# Nanobody substitutions against the anti-sigma F factor antagonist

The target was the anti-sigma F factor antagonist from Eubacteriales.

Target sequence: MKIECKKINRTLLVKLYGEIDHHYTEDIRDKIDREFNKQGCNNIILDFEDVGFMDSSGIGMIIGRYKIAQEKGGKACAFGLKDNAKRIFDMSGLNKLIACFQTKEEAINSI

Starting nanobody (VHH), numbered sequentially along the chain: QVQLQESGGGLVQPGGSLRLSCAASGTNVSTSFFGWYRQAPGKERELVASILNNGATGYAESVEGRFTISRDNVKNTLYLQMNSLKPEDTAMYYCRDWFSESWGQGTQVTVSS

Predicted structure:
Amino acid sequence: MKIECKKINRTLLVKLYGEIDHHYTEDIRDKIDREFNKQGCNNIILDFEDVGFMDSSGIGMIIGRYKIAQEKGGKACAFGLKDNAKRIFDMSGLNKLIACFQTKEEAINSI
Amino acid sequence: QVQLQESGGGLVQPGGSLRLSCAASGTNVSTSFFGWYRQAPGKERELVASILNNGATGYAESVEGRFTISRDNVKNTLYLQMNSLKPEDTAMYYCRDWFSESWGQGTQVTVSS
Repeated sequence: MKIECKKINRTLLVKLYGEIDHHYTEDIRDKIDREFNKQGCNNIILDFEDVGFMDSSGIGMIIGRYKIAQEKGGKACAFGLKDNAKRIFDMSGLNKLIACFQTKEEAINSI
Repeated sequence: QVQLQESGGGLVQPGGSLRLSCAASGTNVSTSFFGWYRQAPGKERELVASILNNGATGYAESVEGRFTISRDNVKNTLYLQMNSLKPEDTAMYYCRDWFSESWGQGTQVTVSS
């Protein structure tokens, strides 16, 4: 499980790799939140293109990042969800709360 | 501190109905994110229903059309109405507040003739 963060203007682009499960979600949350605050961002984009698996613990990780962006008056969105990760995202109802795009360009343009 | 207490489980015949309750304290059911999970013997907990802060709901395919998640903001209580129950629905049912990551202690639902 690996993450990479990049600042684009006031947006933190967070790329996630591998499998998101209950063993790693606390570490993921801590790293993203530290970078978000350190970089002075108000928007978050979650990149799921290289995520092969996500269990329901990933829902809380996504919700938490949505809340911290909202608290700064910003937006949260996602792109690249596929297979199991998309199923979990949709089943939770998150697709009705957080915009999800197919490509990075679409996600960046929506902010 | 968030505390969640499930109730309303029991023994019911196939085709029957139950309504589960999750009384919350230290969190607000109208402004947080909640899910009902279930765990059958020997299996992992699985998400069956969710309700988000904006009122949006989601359901697992196995329960969609039979289960309804709802909340009462005055009583600060989350509900799961379970209709047309099947033996496969037999499990311990838990509510979870996703923001605080808190779990309840669970309530047992047994569907058997």

All structures and outcomes below were computed predictions, and none was confirmed by experiment.

## Trial 1: Asn54Leu

Asn54Leu was predicted to underperform the running best, here the starting design. Asn54, in the binder's CDR2, had rested against target Leu97. Leucine might seem a natural partner for that nonpolar side chain, but the variant could not be placed reliably on the target, leaving no new contacts to explain the loss.

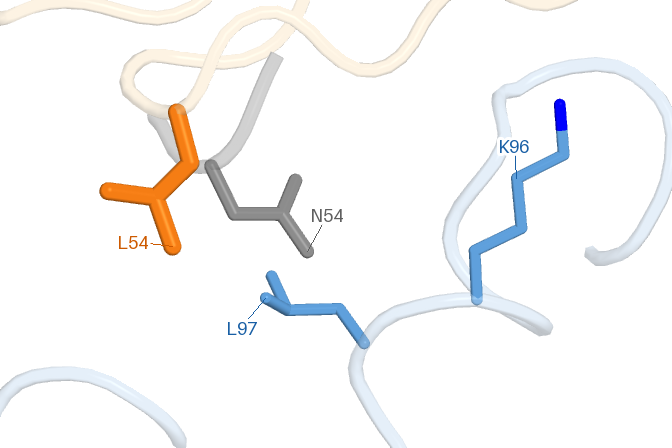
Asn54Leu beside target Lys96 and Leu97, with the old side chain in gray, the new one in orange and target residues in blue. In every panel, a dashed line is a polar contact in that particular model; the discussion ignores those that don't recur across predictions.

## Trial 2: Asn54Asp

The modelled interaction with the target suffered in the Asn54Asp variant. Aspartate kept roughly the shape that had touched target Leu97 but added a negative charge, and no dependable binding arrangement emerged. With leucine also disfavored, the neutral amide itself seemed to matter. Asn54 stayed.

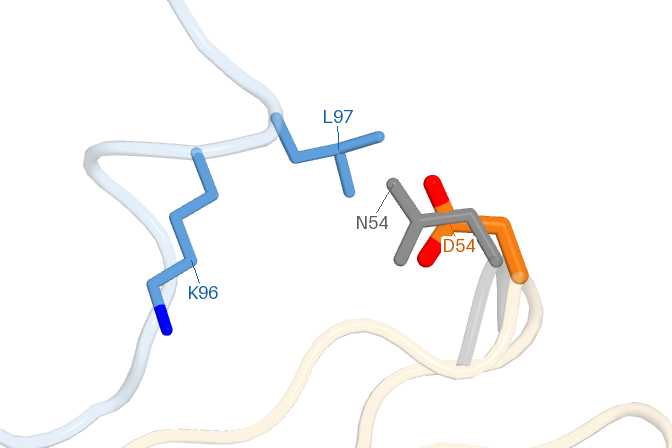
Asn54Asp with target Lys96 and Leu97.

## Trial 3: Leu52Tyr

For Leu52Tyr, the predicted binding verdict was strongly favorable, and the variant became the running best. In CDR2, Leu52 had lain against target Gly93, Leu94 and Leu97. Tyrosine kept these contacts, reached target Ser92 and hydrogen-bonded to its backbone. A broad ring with a polar tip probably suited this mixture of nonpolar side chains and accessible backbone.

Elsewhere, binder Glu44 met target His22, and the backbone of binder Leu47 bonded to target Ser56. Binder Tyr37 lost Ser56, binder Phe33 lost target Lys67, and binder Arg96 approached the like-charged target Arg29.

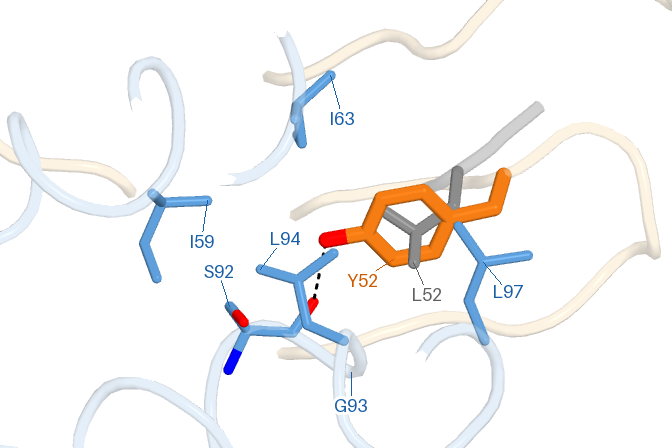
Leu52Tyr among target Ser92, Gly93, Leu94 and Leu97.

## Trial 4: Tyr59Phe

Tyr59Phe amounted to a neutral change in predicted binding and was not carried forward. Both residues at this CDR2 position made the same backbone-to-backbone hydrogen bond with target Met91. Such a bond does not involve the side chain, which probably explained why the hydroxyl was dispensable.

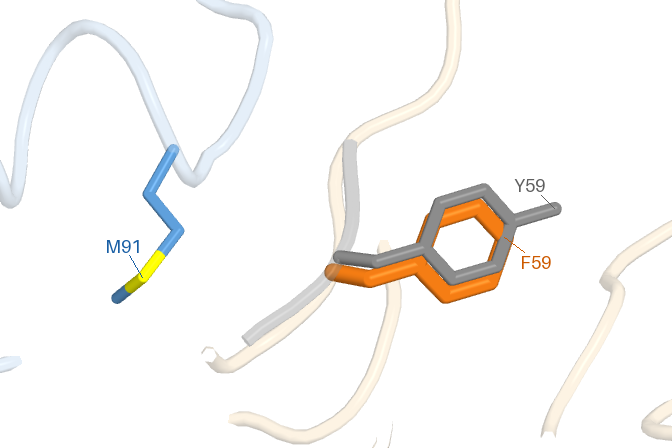
Tyr59Phe next to target Met91.

## Trial 5: Phe33Tyr/Trp98Asp

The set Phe33Tyr/Trp98Asp was predicted to fall far below the running best and was dropped. Phe33 in CDR1 had contacted target Ile63, Tyr66 and Leu97, while Trp98 in CDR3 had covered target Ile59 and Ile63. The variant had no reliable placement. Putting a charge against the isoleucines was a plausible cause, but its effect could not be separated from that of the new hydroxyl at position 33.

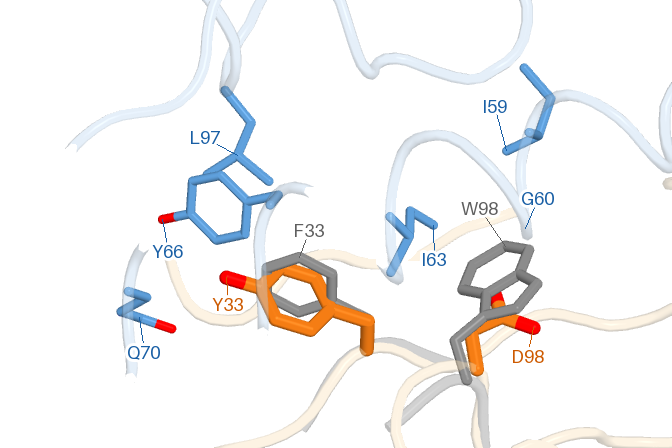
Phe33Tyr/Trp98Asp laid onto the earlier design's pose, near target Ile59, Ile63, Tyr66 and Leu97.

## Trial 6: Trp98Phe

The computed interaction weakened with Trp98Phe, so tryptophan stayed. The smaller ring touched target Gly60 and Ile63 in place of Ile59 and Ile63. Binder Tyr52 gained contact with Ile63, while binder Phe99 lost it. Phenylalanine lacks tryptophan's polar ring NH, which may have mattered, although the contacts did not establish a cause.

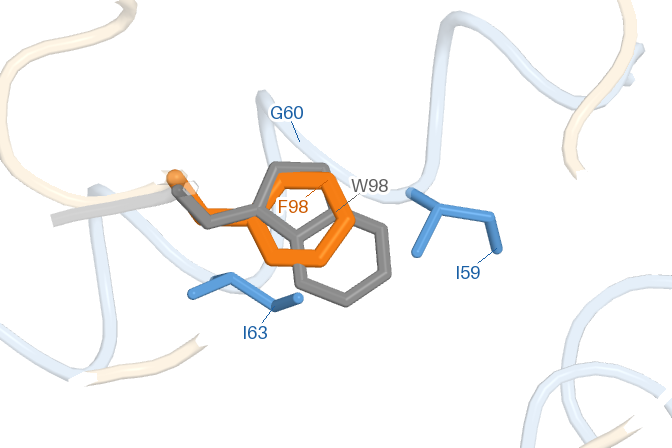
Trp98Phe against target Ile59, Gly60 and Ile63.

## Trial 7: Tyr52Gln

The verdict on Tyr52Gln was strongly unfavorable for predicted binding. Tyrosine had bonded to the backbone of target Ser92 and spread over Gly93, Leu94 and Leu97; with glutamine, the complex was uncertain. Glutamine can also donate hydrogen bonds, so the nonpolar bulk shared by leucine and tyrosine appeared important. Tyr52 was retained.

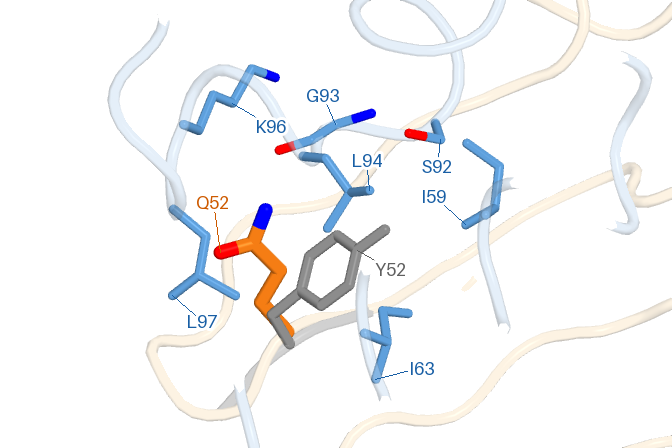
Tyr52Gln superimposed on the earlier pose, with target Ser92, Gly93, Leu94 and Leu97.

## Trial 8: Ser50Asn/Tyr59Asn

Ser50Asn/Tyr59Asn was a large predicted setback and was discarded. Both CDR2 residues had hydrogen-bonded to the target's backbone, binder Ser50 at Ser92 and binder Tyr59 at Met91. No trustworthy arrangement was found for the variant. Crowding at position 50 or loss of the ring at 59 could have been responsible, and the pair did not distinguish them.

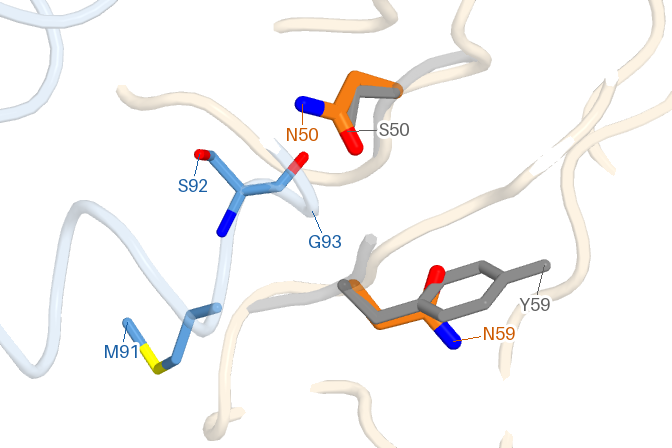
Ser50Asn/Tyr59Asn overlaid on the earlier pose, beside target Met91, Ser92 and Gly93.

## Trial 9: Phe33Leu

Phe33Leu roughly matched the running best in predicted binding and was not adopted. Leucine kept target Tyr66 but gave up Ile63 and Leu97. Binder Leu47, Trp98 and Phe99 also lost contact with target Ser92, Ile59 and Ile63, respectively. The contacts did not explain why this cost so little, but position 33 seemed not to require an aromatic ring.

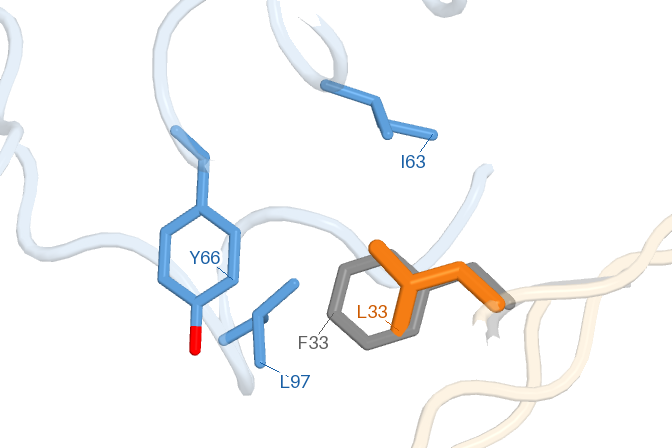
Phe33Leu with target Ile63, Tyr66 and Leu97.

## Trial 10: Phe33Ile/Phe34Met

The modelled interaction benefited from Phe33Ile/Phe34Met, and both CDR1 substitutions joined Tyr52 in the running best. Ile33 held target Ile63 and Tyr66 but released Leu97. Position 34 had no consistent contact with the target before or after.

Binder Tyr52 gained target Ile63 and a hydrogen bond to the backbone of target Leu94, while binder Phe99 traded target Ile63 for Tyr66. Binder Leu47 lost target Ser92, and binder Trp98 lost target Ile59. The pair may have let Tyr52 settle more closely, though neither substitution could be credited alone.

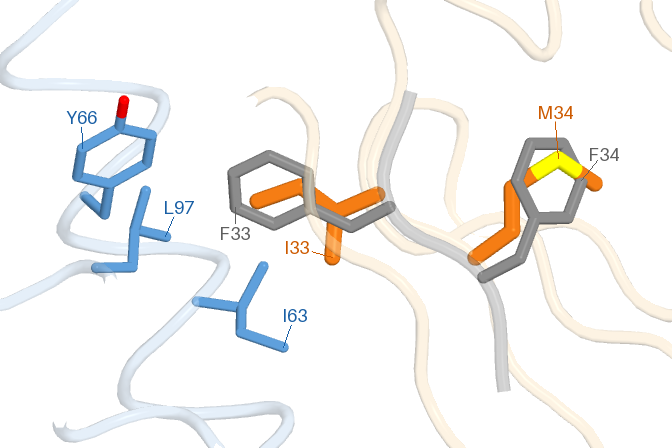
Phe33Ile/Phe34Met with target Ile63, Tyr66 and Leu97.

## Trial 11: Phe99Glu

For Phe99Glu, the computed binding verdict was sharply unfavorable. Phe99 in CDR3 had leaned on target Tyr66 and Lys67, with a backbone hydrogen bond to the lysine. Glutamate might have paired with that positive charge, yet no reliable complex resulted. The site appeared to prefer nonpolar packing, which lysine's long hydrocarbon stem can also support. Phe99 stayed.

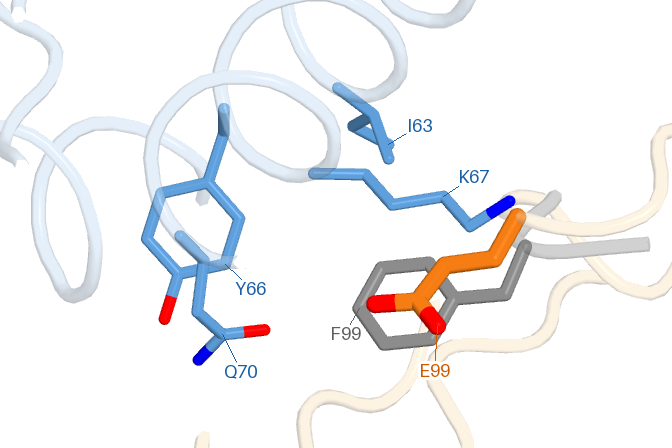
Phe99Glu laid onto the earlier pose, near target Ile63, Tyr66, Lys67 and Gln70.

## Trial 12: Gly58Ser

Gly58Ser came out as a major setback in predicted binding. Gly58 in CDR2 had only grazed target Met91, Ser92 and Gly93, and the serine variant could not be positioned with confidence. There may have been no room for a side chain, or the binder may have needed glycine's backbone freedom. Glycine was kept.

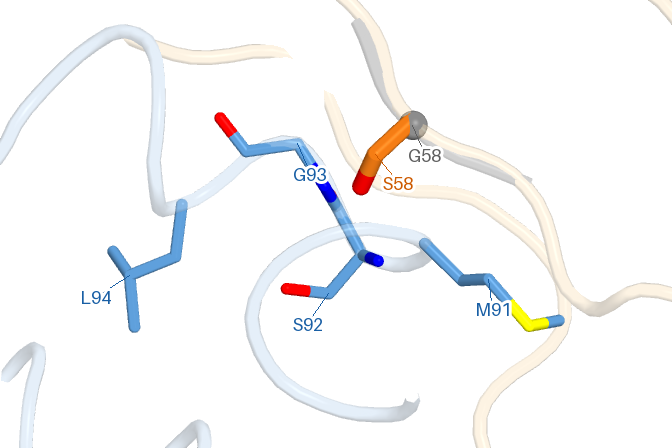
Gly58Ser superimposed on the earlier pose, beside target Met91, Ser92, Gly93 and Leu94.

## Trial 13: Ser50Val

Ser50Val was predicted to underperform the running best by a wide margin and was dropped. Ser50 had hydrogen-bonded to the backbone of target Ser92, whereas the valine variant had no well-defined placement. A branched, wholly nonpolar side chain probably fitted poorly beside those polar backbone groups.

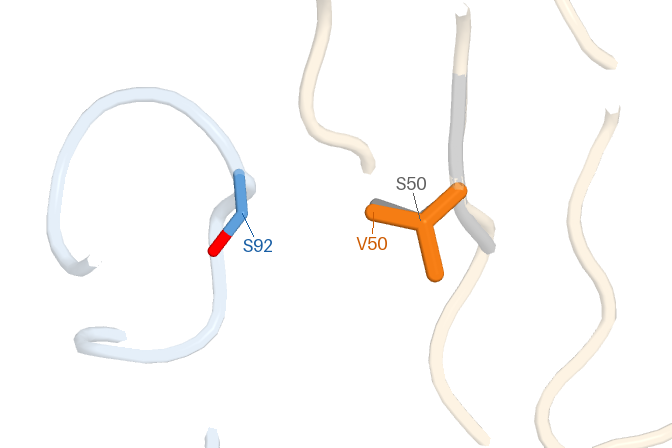
Ser50Val overlaid on the earlier pose, next to target Ser92.

## Trial 14: Ile33Ser/Tyr59Phe

The predicted interaction suffered heavily with Ile33Ser/Tyr59Phe, leaving the running best unchanged. Binder Ile33 had touched target Ile63 and Tyr66, and binder Tyr59 had paired with the backbone of target Met91. The variant gave no dependable complex. Because Tyr59Phe alone had been neutral, albeit in an earlier design, lost nonpolar bulk at position 33 was the likelier cause.

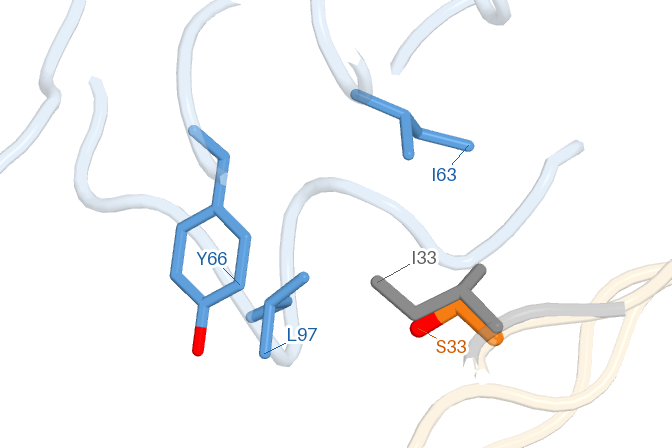
Ile33Ser laid onto the earlier pose, with target Ile63, Tyr66 and Leu97.

## Trial 15: Asn54Leu

On this running best, the verdict for Asn54Leu was strongly unfavorable for predicted binding. Asn54 by now hydrogen-bonded to the backbone of target Lys96, which a leucine side chain cannot do. As in the first trial, the variant's placement was uncertain, supporting the inference that this position preferred an amide. Asn54 remained.

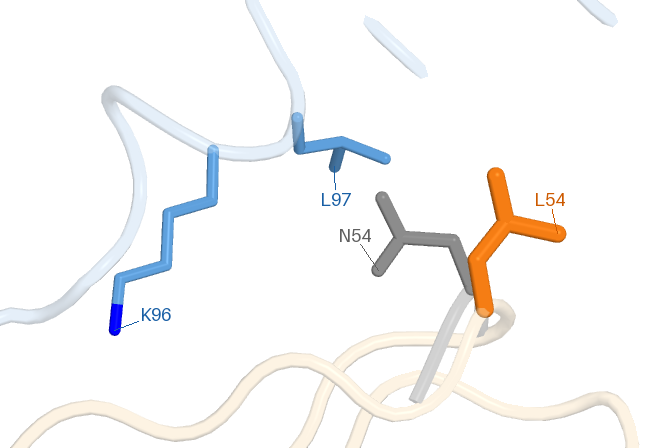
Asn54Leu superimposed on the earlier pose, near target Lys96 and Leu97.

## Trial 16: Ser50Thr

Ser50Thr was a neutral change in computed binding and was not carried forward. Threonine lost the bond to target Ser92 and only brushed that residue and target Ile63. Binder Asn53 gained a hydrogen bond to target Tyr66, which binder Phe99 no longer touched. Since threonine resembles valine in shape, its hydroxyl probably made it tolerable, even without the original bond.

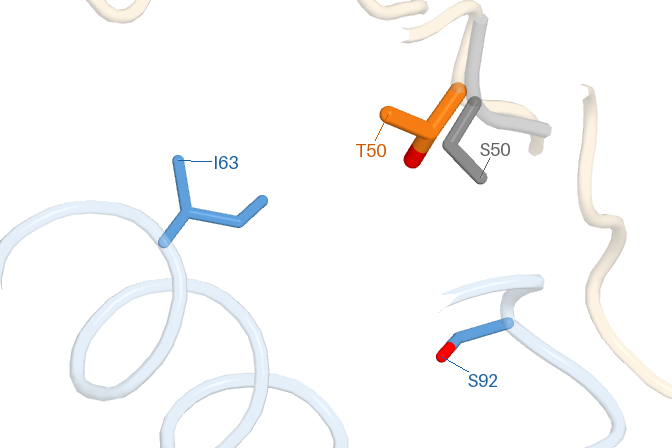
Ser50Thr with target Ile63 and Ser92.

## Trial 17: Trp98Tyr

Trp98Tyr was predicted to outperform the running best and replaced it. Tyrosine covered target Gly60 and Ile63, as tryptophan had at this stage. Binder Leu47 regained target Ser92 and binder Phe99 regained target Ile63, while hydrogen bonds from Leu47 to target Ser56 and from binder Ser50 to Ser92 disappeared.

Better neighboring packing may have outweighed those bonds. Phenylalanine's poorer showing in an earlier design suggested a preference for a ring bearing a polar group, although no bond from the hydroxyl to the target was seen.

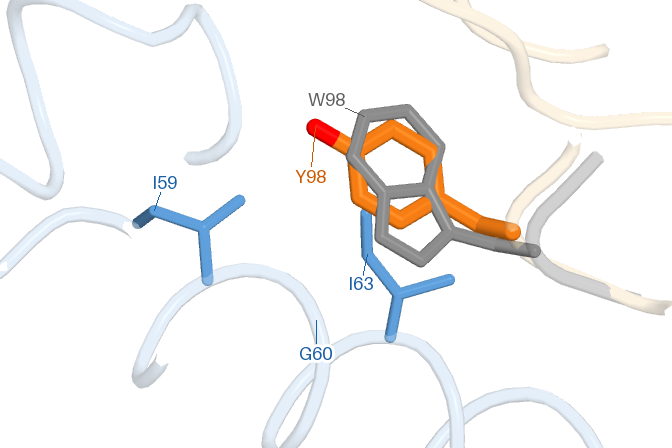
Trp98Tyr against target Ile59, Gly60 and Ile63.

## Trial 18: Phe99Leu

The modelled interaction suffered with Phe99Leu, and phenylalanine was kept. Leucine preserved the packing and backbone hydrogen bond with target Lys67 but lost target Ile63 and Tyr66. A new hydrogen bond between binder Glu44 and target His22 did not make up the difference. Leucine cost less than glutamate had, suggesting that both nonpolar character and the ring's reach mattered.

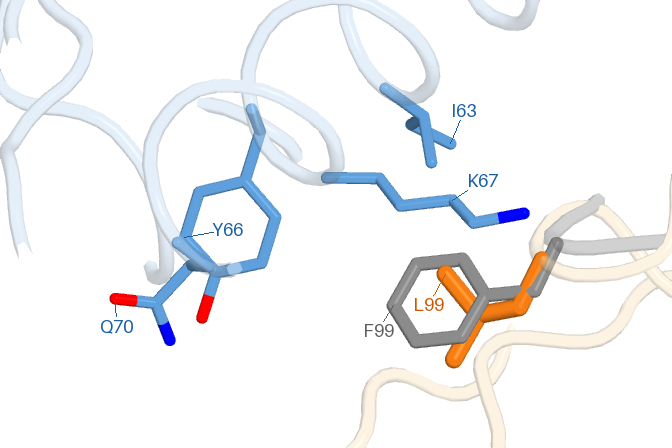
Phe99Leu with target Ile63, Tyr66, Lys67 and Gln70.

## Phe33Ile/Phe34Met/Leu52Tyr/Trp98Tyr

The best design overall came from trial 17 and carried these four substitutions. It was predicted to bind far better than the starting nanobody, with a confidently modelled interface.

Final sequence: QVQLQESGGGLVQPGGSLRLSCAASGTNVSTSIMGWYRQAPGKERELVASIYNNGATGYAESVEGRFTISRDNVKNTLYLQMNSLKPEDTAMYYCRDYFSESWGQGTQVTVSS

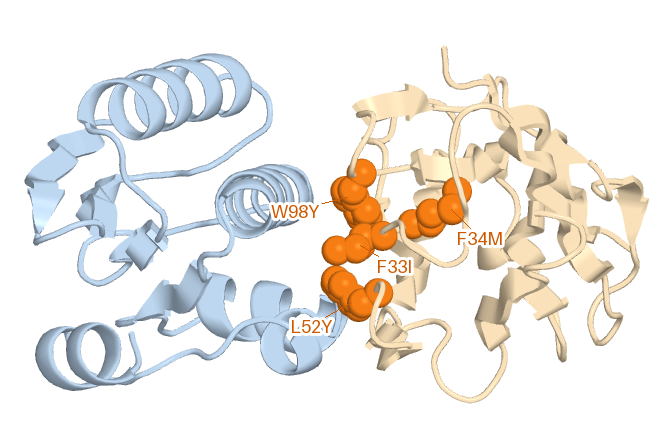
The whole final complex, with the target in pale blue, the binder in pale orange and side chains that differ from the start as orange spheres.

## What the predictions favored

The predictions favored covering the target's helical surface at Gly60, Ile63, Tyr66 and Lys67 with nonpolar and aromatic side chains. On the binder, that meant a hydrophobic residue at 33 (best as isoleucine alongside Met34), tyrosine at 98 and phenylalanine at 99. Binder Glu101 added a salt bridge to target Arg29, though its contribution went untested.

Along target Met91 to Leu97, they favored packing combined with hydrogen bonds to the backbone. Binder Tyr52 supplied both and brought the largest predicted gain. Around it, the binder did best with a small hydroxyl-bearing residue at 50, asparagine at 54 and glycine at 58, while either tyrosine or phenylalanine served at 59.

The predictions argued against valine at binder position 50, glutamine at 52, leucine or aspartate at 54, serine at 58, phenylalanine at 98, and glutamate or leucine at 99. Serine at 33, aspartate at 98 and asparagine at 50 or 59 also looked best avoided, although each was tried only as part of a pair.